# Design review: an antibody Fv against a DUF3775 domain-containing protein

Target, a DUF3775 domain-containing protein from an unclassified Leptolyngbya: MTPATETLTDNSHLLPIANFTDSPQSMALAEKFGDRDLSKLTHTDQSALVLILAKLIYRNHIQKPIDIWEAAEQAIAEDEDQTSDDMGTALGLLEGIDPDDAIGLIQFLVQ

Starting heavy and light chains, each numbered sequentially: VH: EVQLEQSGAELMKPGASVKISCKATGYDVFNLRTEWIKQRPGHSLEWIGEIYASRGYTYYNEKVKGKVTFTADASSNTAYMQLSSLTSEDSAVYYCARYVRFQYYWGQGTTLTVSS VL: DIELTQSPATLSVTPGDSVSLSCRASQSVGDDLHWYQQKSHESPRLLIKYASILLSGIPSRFSGSGSGTDFTLSINSVETEDFGVYFCQQRFSDPYTFGGGTKLDIK

In silico complex, binder last:
Amino acid sequence: MTPATETLTDNSHLLPIANFTDSPQSMALAEKFGDRDLSKLTHTDQSALVLILAKLIYRNHIQKPIDIWEAAEQAIAEDEDQTSDDMGTALGLLEGIDPDDAIGLIQFLVQ
Amino acid sequence: EVQLEQSGAELMKPGASVKISCKATGYDVFNLRTEWIKQRPGHSLEWIGEIYASRGYTYYNEKVKGKVTFTADASSNTAYMQLSSLTSEDSAVYYCARYVRFQYYWGQGTTLTVSS
Amino acid sequence: DIELTQSPATLSVTPGDSVSLSCRASQSVGDDLHWYQQKSHESPRLLIKYASILLSGIPSRFSGSGSGTDFTLSINSVETEDFGVYFCQQRFSDPYTFGGGTKLDIK
Repeated sequence: MTPATETLTDNSHLLPIANFTDSPQSMALAEKFGDRDLSKLTHTDQSALVLILAKLIYRNHIQKPIDIWEAAEQAIAEDEDQTSDDMGTALGLLEGIDPDDAIGLIQFLVQ
Repeated sequence: EVQLEQSGAELMKPGASVKISCKATGYDVFNLRTEWIKQRPGHSLEWIGEIYASRGYTYYNEKVKGKVTFTADASSNTAYMQLSSLTSEDSAVYYCARYVRFQYYWGQGTTLTVSS
Repeated sequence: DIELTQSPATLSVTPGDSVSLSCRASQSVGDDLHWYQQKSHESPRLLIKYASILLSGIPSRFSGSGSGTDFTLSINSVETEDFGVYFCQQRFSDPYTFGGGTKLDIK
């Protein structure tokens, strides 16, 4: 039995990652950190991911392509210490994600 | 762990060509950008340019256009910089560098000496 | 190309002294100015990104300030391991140019 102080969240109302995208990177993220709600990433981490993915999409549209780590640097440089240690693993799983797939991942994150 | 390992020192004759390698551990070089930097003895650092292989993107500083070519090989996880028509002005230490996992990693440098 | 002018070229100090190193850009680079340390026979190491953000693992005696065209790297109470050359780099516009460096020498 887990400690009595833990609270389990019912996520049956949320849709799985496959409803939003078929990108291998997004699938790996959901498998690692929890399908439907990424319950193994903090709310701060998930909010930071939305910002990073938006930066990735925008920069890849207007000029010079950037990768996920450059997007993270540009989006959260002053706040990197606010994200968990798992954020590094999460961003690593997103290496090579296509900007079009990033749109679907954002939709998943904000559902 | 992230590491960039460069090929060893090169002693070359003027007019020759040389290819410097930068092997990455801890990330996929094909899916991330790799930067190249030159440092001549007694001079500052000179940013040469970059390659983002999966997006088909390269940028070359105008000072090295026609001199330098970047490539990357996904199967060996290695980025390359080729210098052609070598002159004594090309004698320098050359670095590869990459921002990943919230740190900026540098290779150990490759010393190129061009002399007759 | 954006030109970065560092001053002084050389700064001779005794361990325990506090110092400030200057970097001036030929046009505004916002906060896209970064500081590196290079010790003899080593690769450069990034100390500060975006003018003032200290990288993880860099001692707190290092700090940076400025925006636009005028930037300062400060070292409070220099230690013997701090001697070497310090470079600024702008990443506002390619090519991402470096300054000429400031050599921090023991007096």

All complexes were modeled, and every binding outcome is a prediction rather than a measurement.

## Mutant 1

The heavy R101->Y + heavy F102->S + light Y50->K variant was predicted to be a weaker binder than the starting design. Heavy F102 had rested against target W69, E80 and L91, whereas serine only hydrogen-bonded to target E73. Light K50 lost the tyrosine's hold on target E73 and A77. The pose shifted, and although heavy Y101 reached target W69, A72, E73 and E80, it apparently could not replace the lost rings.

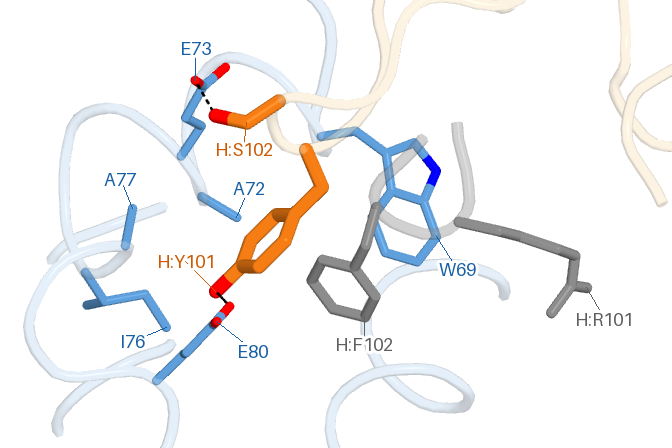
Heavy R101->Y + heavy F102->S near target W69, E73 and E80, with the old binder laid onto the new pose, old side chains gray, new ones orange and target residues blue. Each close-up shows one of several predicted models, with close polar atoms joined by dashes; the text follows the consensus of the predictions, so the two can differ.

## Mutant 2

The model said heavy Y27->K + heavy L32->F + heavy V100->M greatly weakened the interface. Heavy L32 had sat against target D67, W69 and E95, heavy V100 had touched target W69, and heavy Y27 had grazed target E95. The mutant could not be placed reliably, so crowding by the larger side chains was only a guess.

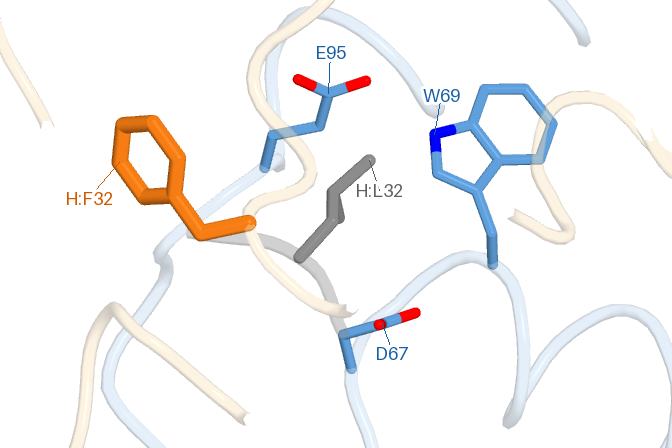
Heavy L32->F, laid onto the earlier pose, beside target D67, W69 and E95.

## Mutant 3

The heavy R33->T variant was expected to leave the binder better able to bind the target, and it became the running best. Arginine had formed a salt bridge with target E70 and a hydrogen bond to the target P65 backbone, but lay near the positive target K64. Threonine kept the backbone hydrogen bond to target D67 and hydrogen-bonded to target E70. A small, neutral side chain probably satisfied the acid without repelling the lysine.

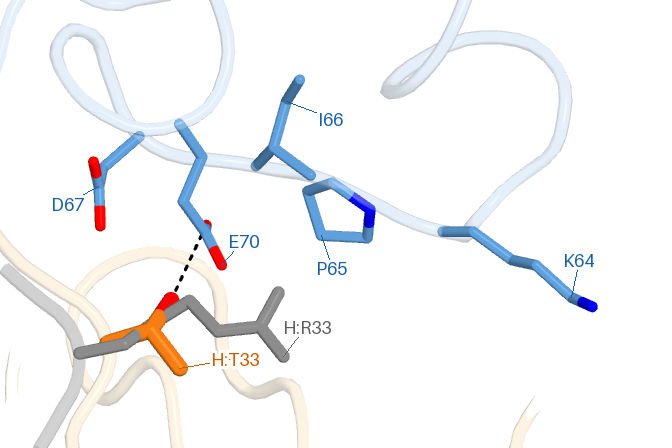
Heavy R33->T among target K64, P65, D67 and E70.

## Mutant 4

In the heavy L32->G + heavy T33->R + heavy R55->E variant, predicted recognition of the target was poorer. Glycine gave up the packing on target W69 and E95, and arginine returned a positive charge to the vicinity of target K64. Heavy R55 had paired with target D98, hydrogen-bonded to target N60 and touched target P65 and P99; glutamate kept only P65. Any of these swaps could have contributed.

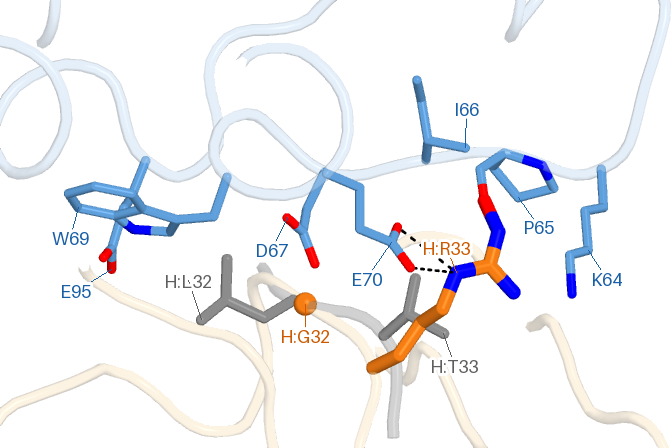
Heavy T33->R + heavy L32->G with target K64, D67, W69, E70 and E95.

## Mutant 5

Heavy L32->M + heavy F102->N + light D94->N was predicted to weaken binding sharply. Methionine retained the leucine's partners, and light D94 had only brushed target K64. Heavy N102, however, traded packing against target W69, E80 and L91 for a hydrogen bond to E80. Losing that nonpolar surface was a plausible cause, though it was not tested alone.

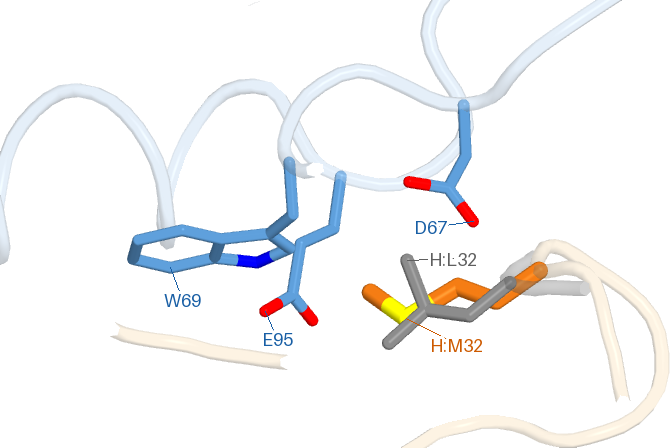
Heavy L32->M against target D67, W69 and E95.

## Mutant 6

The heavy R101->Y variant was computed to bind about as well as the running best, and it was not kept. Tyrosine lay on target W69 as arginine had, and also touched target G88. Elsewhere, salt bridges from heavy R98 to target E70 and from light K49 to target E73 disappeared. Heavy position 101 did not seem to need a positive charge.

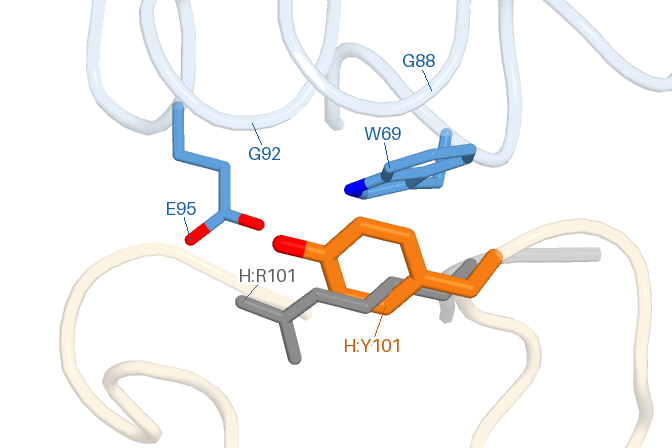
Heavy R101->Y near target W69, G88, G92 and E95.

## Mutant 7

The model said heavy S54->G + heavy Y99->L + heavy R101->S strengthened the interface, and all three swaps were carried forward. Heavy L99 lost the tyrosine's hydrogen bond to target E73 but packed against target E70 as well as W69 and E73. Heavy S101 still touched target W69, and heavy position 54 had no lasting contact before or after. Heavy F102 spread onto target A72 and E73, suggesting that smaller neighbors let its ring settle against the helix.

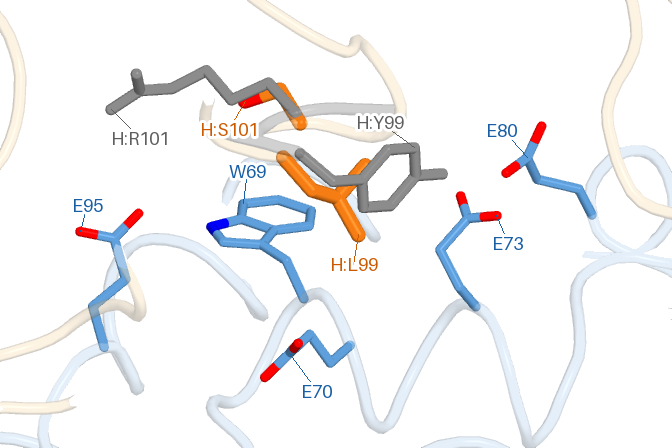
Heavy Y99->L + heavy R101->S beside target W69, E70 and E73.

## Mutant 8

The heavy Y52->D + heavy F102->I + light K49->L variant was expected to leave the binder far less able to bind. Heavy Y52 had lined target P65, I66 and D67, heavy F102 had covered the helix around target W69 and E73, and the framework residue light K49 had formed salt bridges with target E73 and E80. No dependable pose emerged to explain the result, though adding an acid and removing a base probably suited this acidic surface poorly.

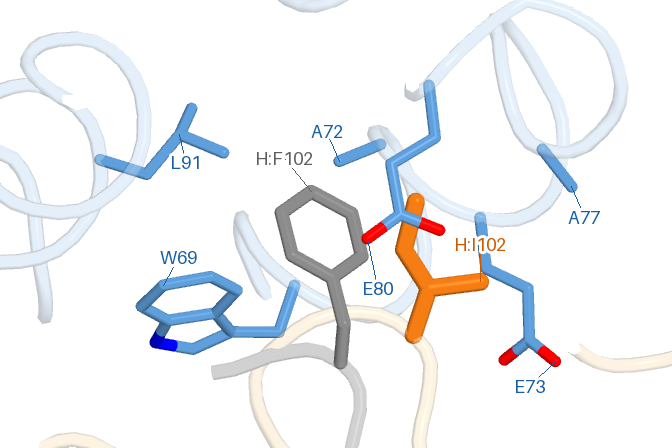
Heavy F102->I with target W69, A72, E73, E80 and L91.

## Mutant 9

In the heavy L32->Y + light Y50->M + light I53->V variant, modeled recognition was far poorer. Heavy Y32 gained a hydrogen bond to target E95 but left target D67, while heavy L99 came away from target W69 and E70. Light M50 touched target A77 and E78 instead of E73 and A77, and the shorter light V53 only skimmed the surface. Packing seemed to have loosened on both chains.

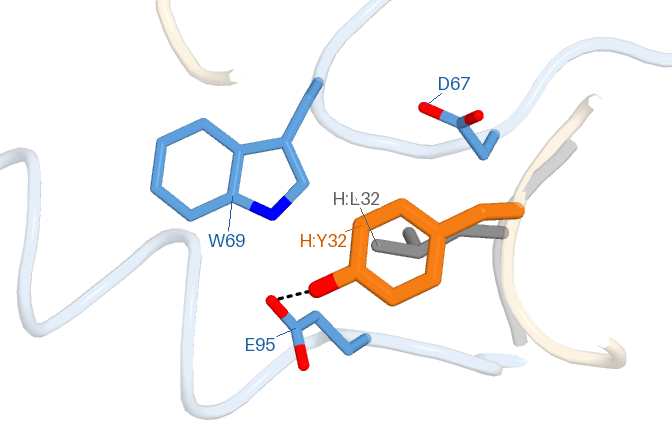
Heavy L32->Y next to target D67, W69 and E95.

## Mutant 10

Heavy L32->S + heavy R55->K + light Y50->L was predicted to weaken binding severely. Serine reached target D67 but no longer W69 or E95. Lysine preserved the charge yet lost the salt bridge to target D98, perhaps for want of arginine's reach. Light L50 left target E73 and scarcely met target A77, and heavy F102 lost target W69. The cost could not be assigned to any one swap.

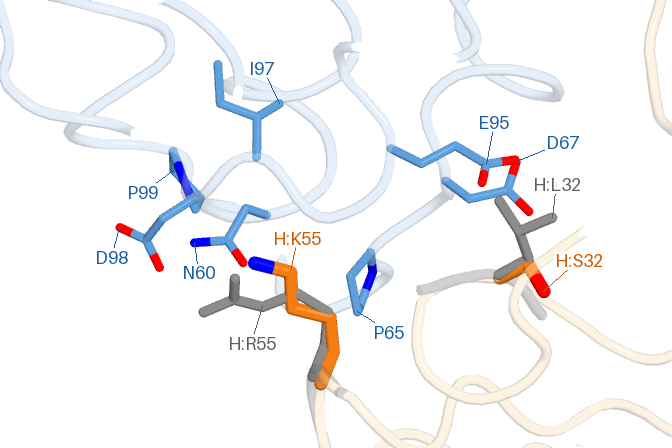
Heavy R55->K + heavy L32->S with target P65, D67, E95, D98 and P99.

## Mutant 11

The heavy L99->P + heavy V100->L + heavy Y104->S variant was predicted to be a stronger binder, and it became the running best. Proline kept only target E70 of the leucine's partners, heavy position 100 moved from target W69 to E73, and heavy position 104 stayed without a stable contact. Heavy F102 left target L91 but gained a backbone hydrogen bond to target E73. Because proline restricts the backbone, a better-shaped CDR-H3 loop was one possible explanation, although the swaps were not separated.

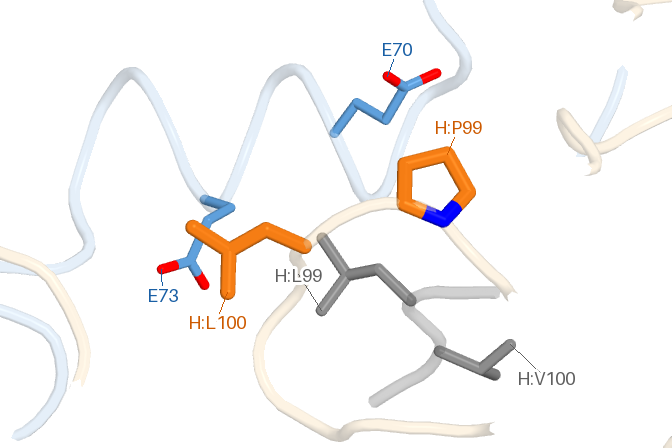
Heavy L99->P + heavy V100->L near target E70 and E73, with the old binder laid onto the new pose.

## Mutant 12

The model said heavy Y57->G weakened the interface. The tyrosine had leaned on K64 and P65 in a target loop, and glycine held neither. The salt bridge from light D94 to target K64 also vanished. The ring probably offered a useful flat surface to the proline and the lysine's hydrocarbon stem.

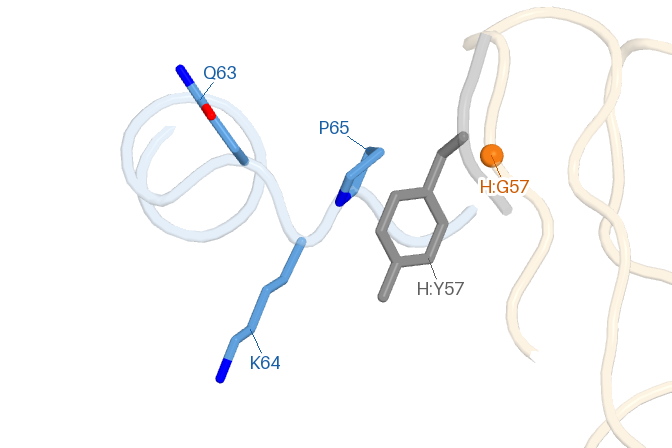
Heavy Y57->G beside target Q63, K64 and P65.

## Mutant 13

The light D94->E variant was expected to leave the binder about as able to bind as before, so the running best stood. The longer acid lost the aspartate's salt bridge to target K64 and found no regular partner. That bridge thus appeared to be worth little, pointing to lost packing as the likelier cost in mutant 12.

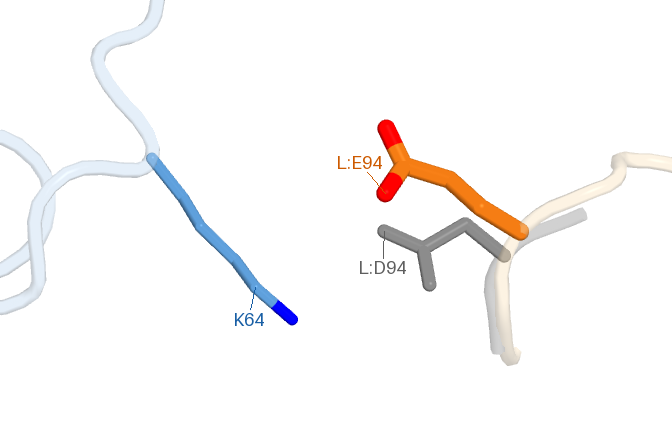
Light D94->E near target K64.

## Mutant 14

In the heavy L32->G variant, predicted recognition was poorer. Leucine had fitted against target D67, W69 and E95, while glycine made only glancing contact with D67. This isolated one swap from mutant 4 and suggested that the leucine's nonpolar bulk mattered in itself, though glycine may also have loosened the loop.

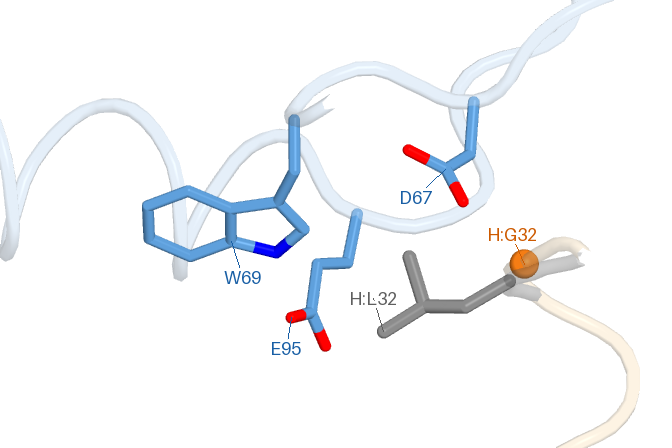
Heavy L32->G with target D67, W69 and E95.

## Mutant 15

Heavy Y57->T + heavy S101->G + heavy F102->H was computed to weaken binding. Threonine kept target P65 but lost K64, and glycine left target W69. Histidine retained target W69 and the backbone hydrogen bond to target E73, but lost the packing on target A72, E73, I76 and E80. The smaller, more polar ring seemed a poorer cover for the helix, although its share of the loss was unknown.

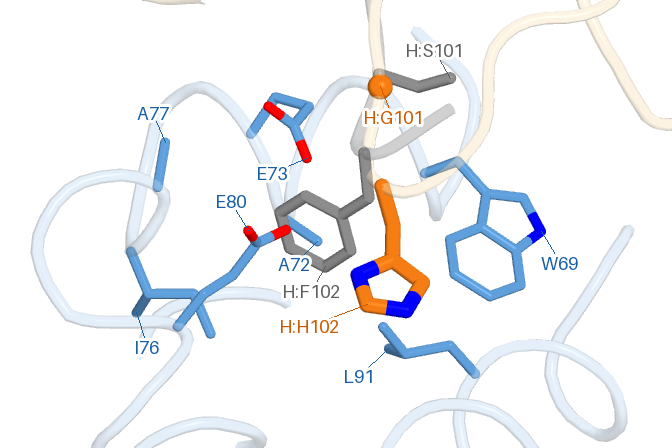
Heavy F102->H + heavy S101->G among target W69, A72, E73, I76 and E80.

## The resulting design

The overall best was mutant 11: VH: EVQLEQSGAELMKPGASVKISCKATGYDVFNLTTEWIKQRPGHSLEWIGEIYAGRGYTYYNEKVKGKVTFTADASSNTAYMQLSSLTSEDSAVYYCARPLSFQSYWGQGTTLTVSS VL: DIELTQSPATLSVTPGDSVSLSCRASQSVGDDLHWYQQKSHESPRLLIKYASILLSGIPSRFSGSGSGTDFTLSINSVETEDFGVYFCQQRFSDPYTFGGGTKLDIK

It carried heavy R33->T + S54->G + Y99->P + V100->L + R101->S + Y104->S with an unchanged light chain. It was predicted to bind far better than the starting design, and its interface was modeled with confidence.

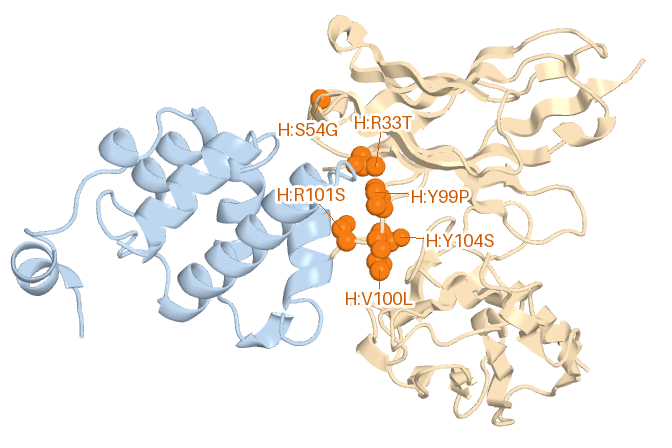
The whole final complex, with the target pale blue, the binder pale orange and side chains that differ from the start as orange spheres.

## What this target wants from a binder

The predictions favored nonpolar packing on a largely acidic surface. Single swaps gave the firmest evidence: leucine at heavy 32 against target D67, W69 and E95, a small neutral hydrogen-bonding residue at heavy 33 beside target E70, and tyrosine at heavy 57 over target K64 and P65.

Combined swaps suggested keeping phenylalanine at heavy 102 against the target helix, preceded by proline, leucine and serine at heavy 99 to 101. More tentatively, they supported the rings of heavy Y52 and light Y50, and the positive charges of heavy R55, facing target D98, and light K49, facing target E73 and E80. Heavy 101 and light 94 tolerated their single swaps.

The predictions argued against arginine at heavy 33 near target K64, and against glycine at heavy 32 or 57. Every mutant that replaced heavy L32, heavy F102 or light Y50 fared worse, although the last two were never changed alone.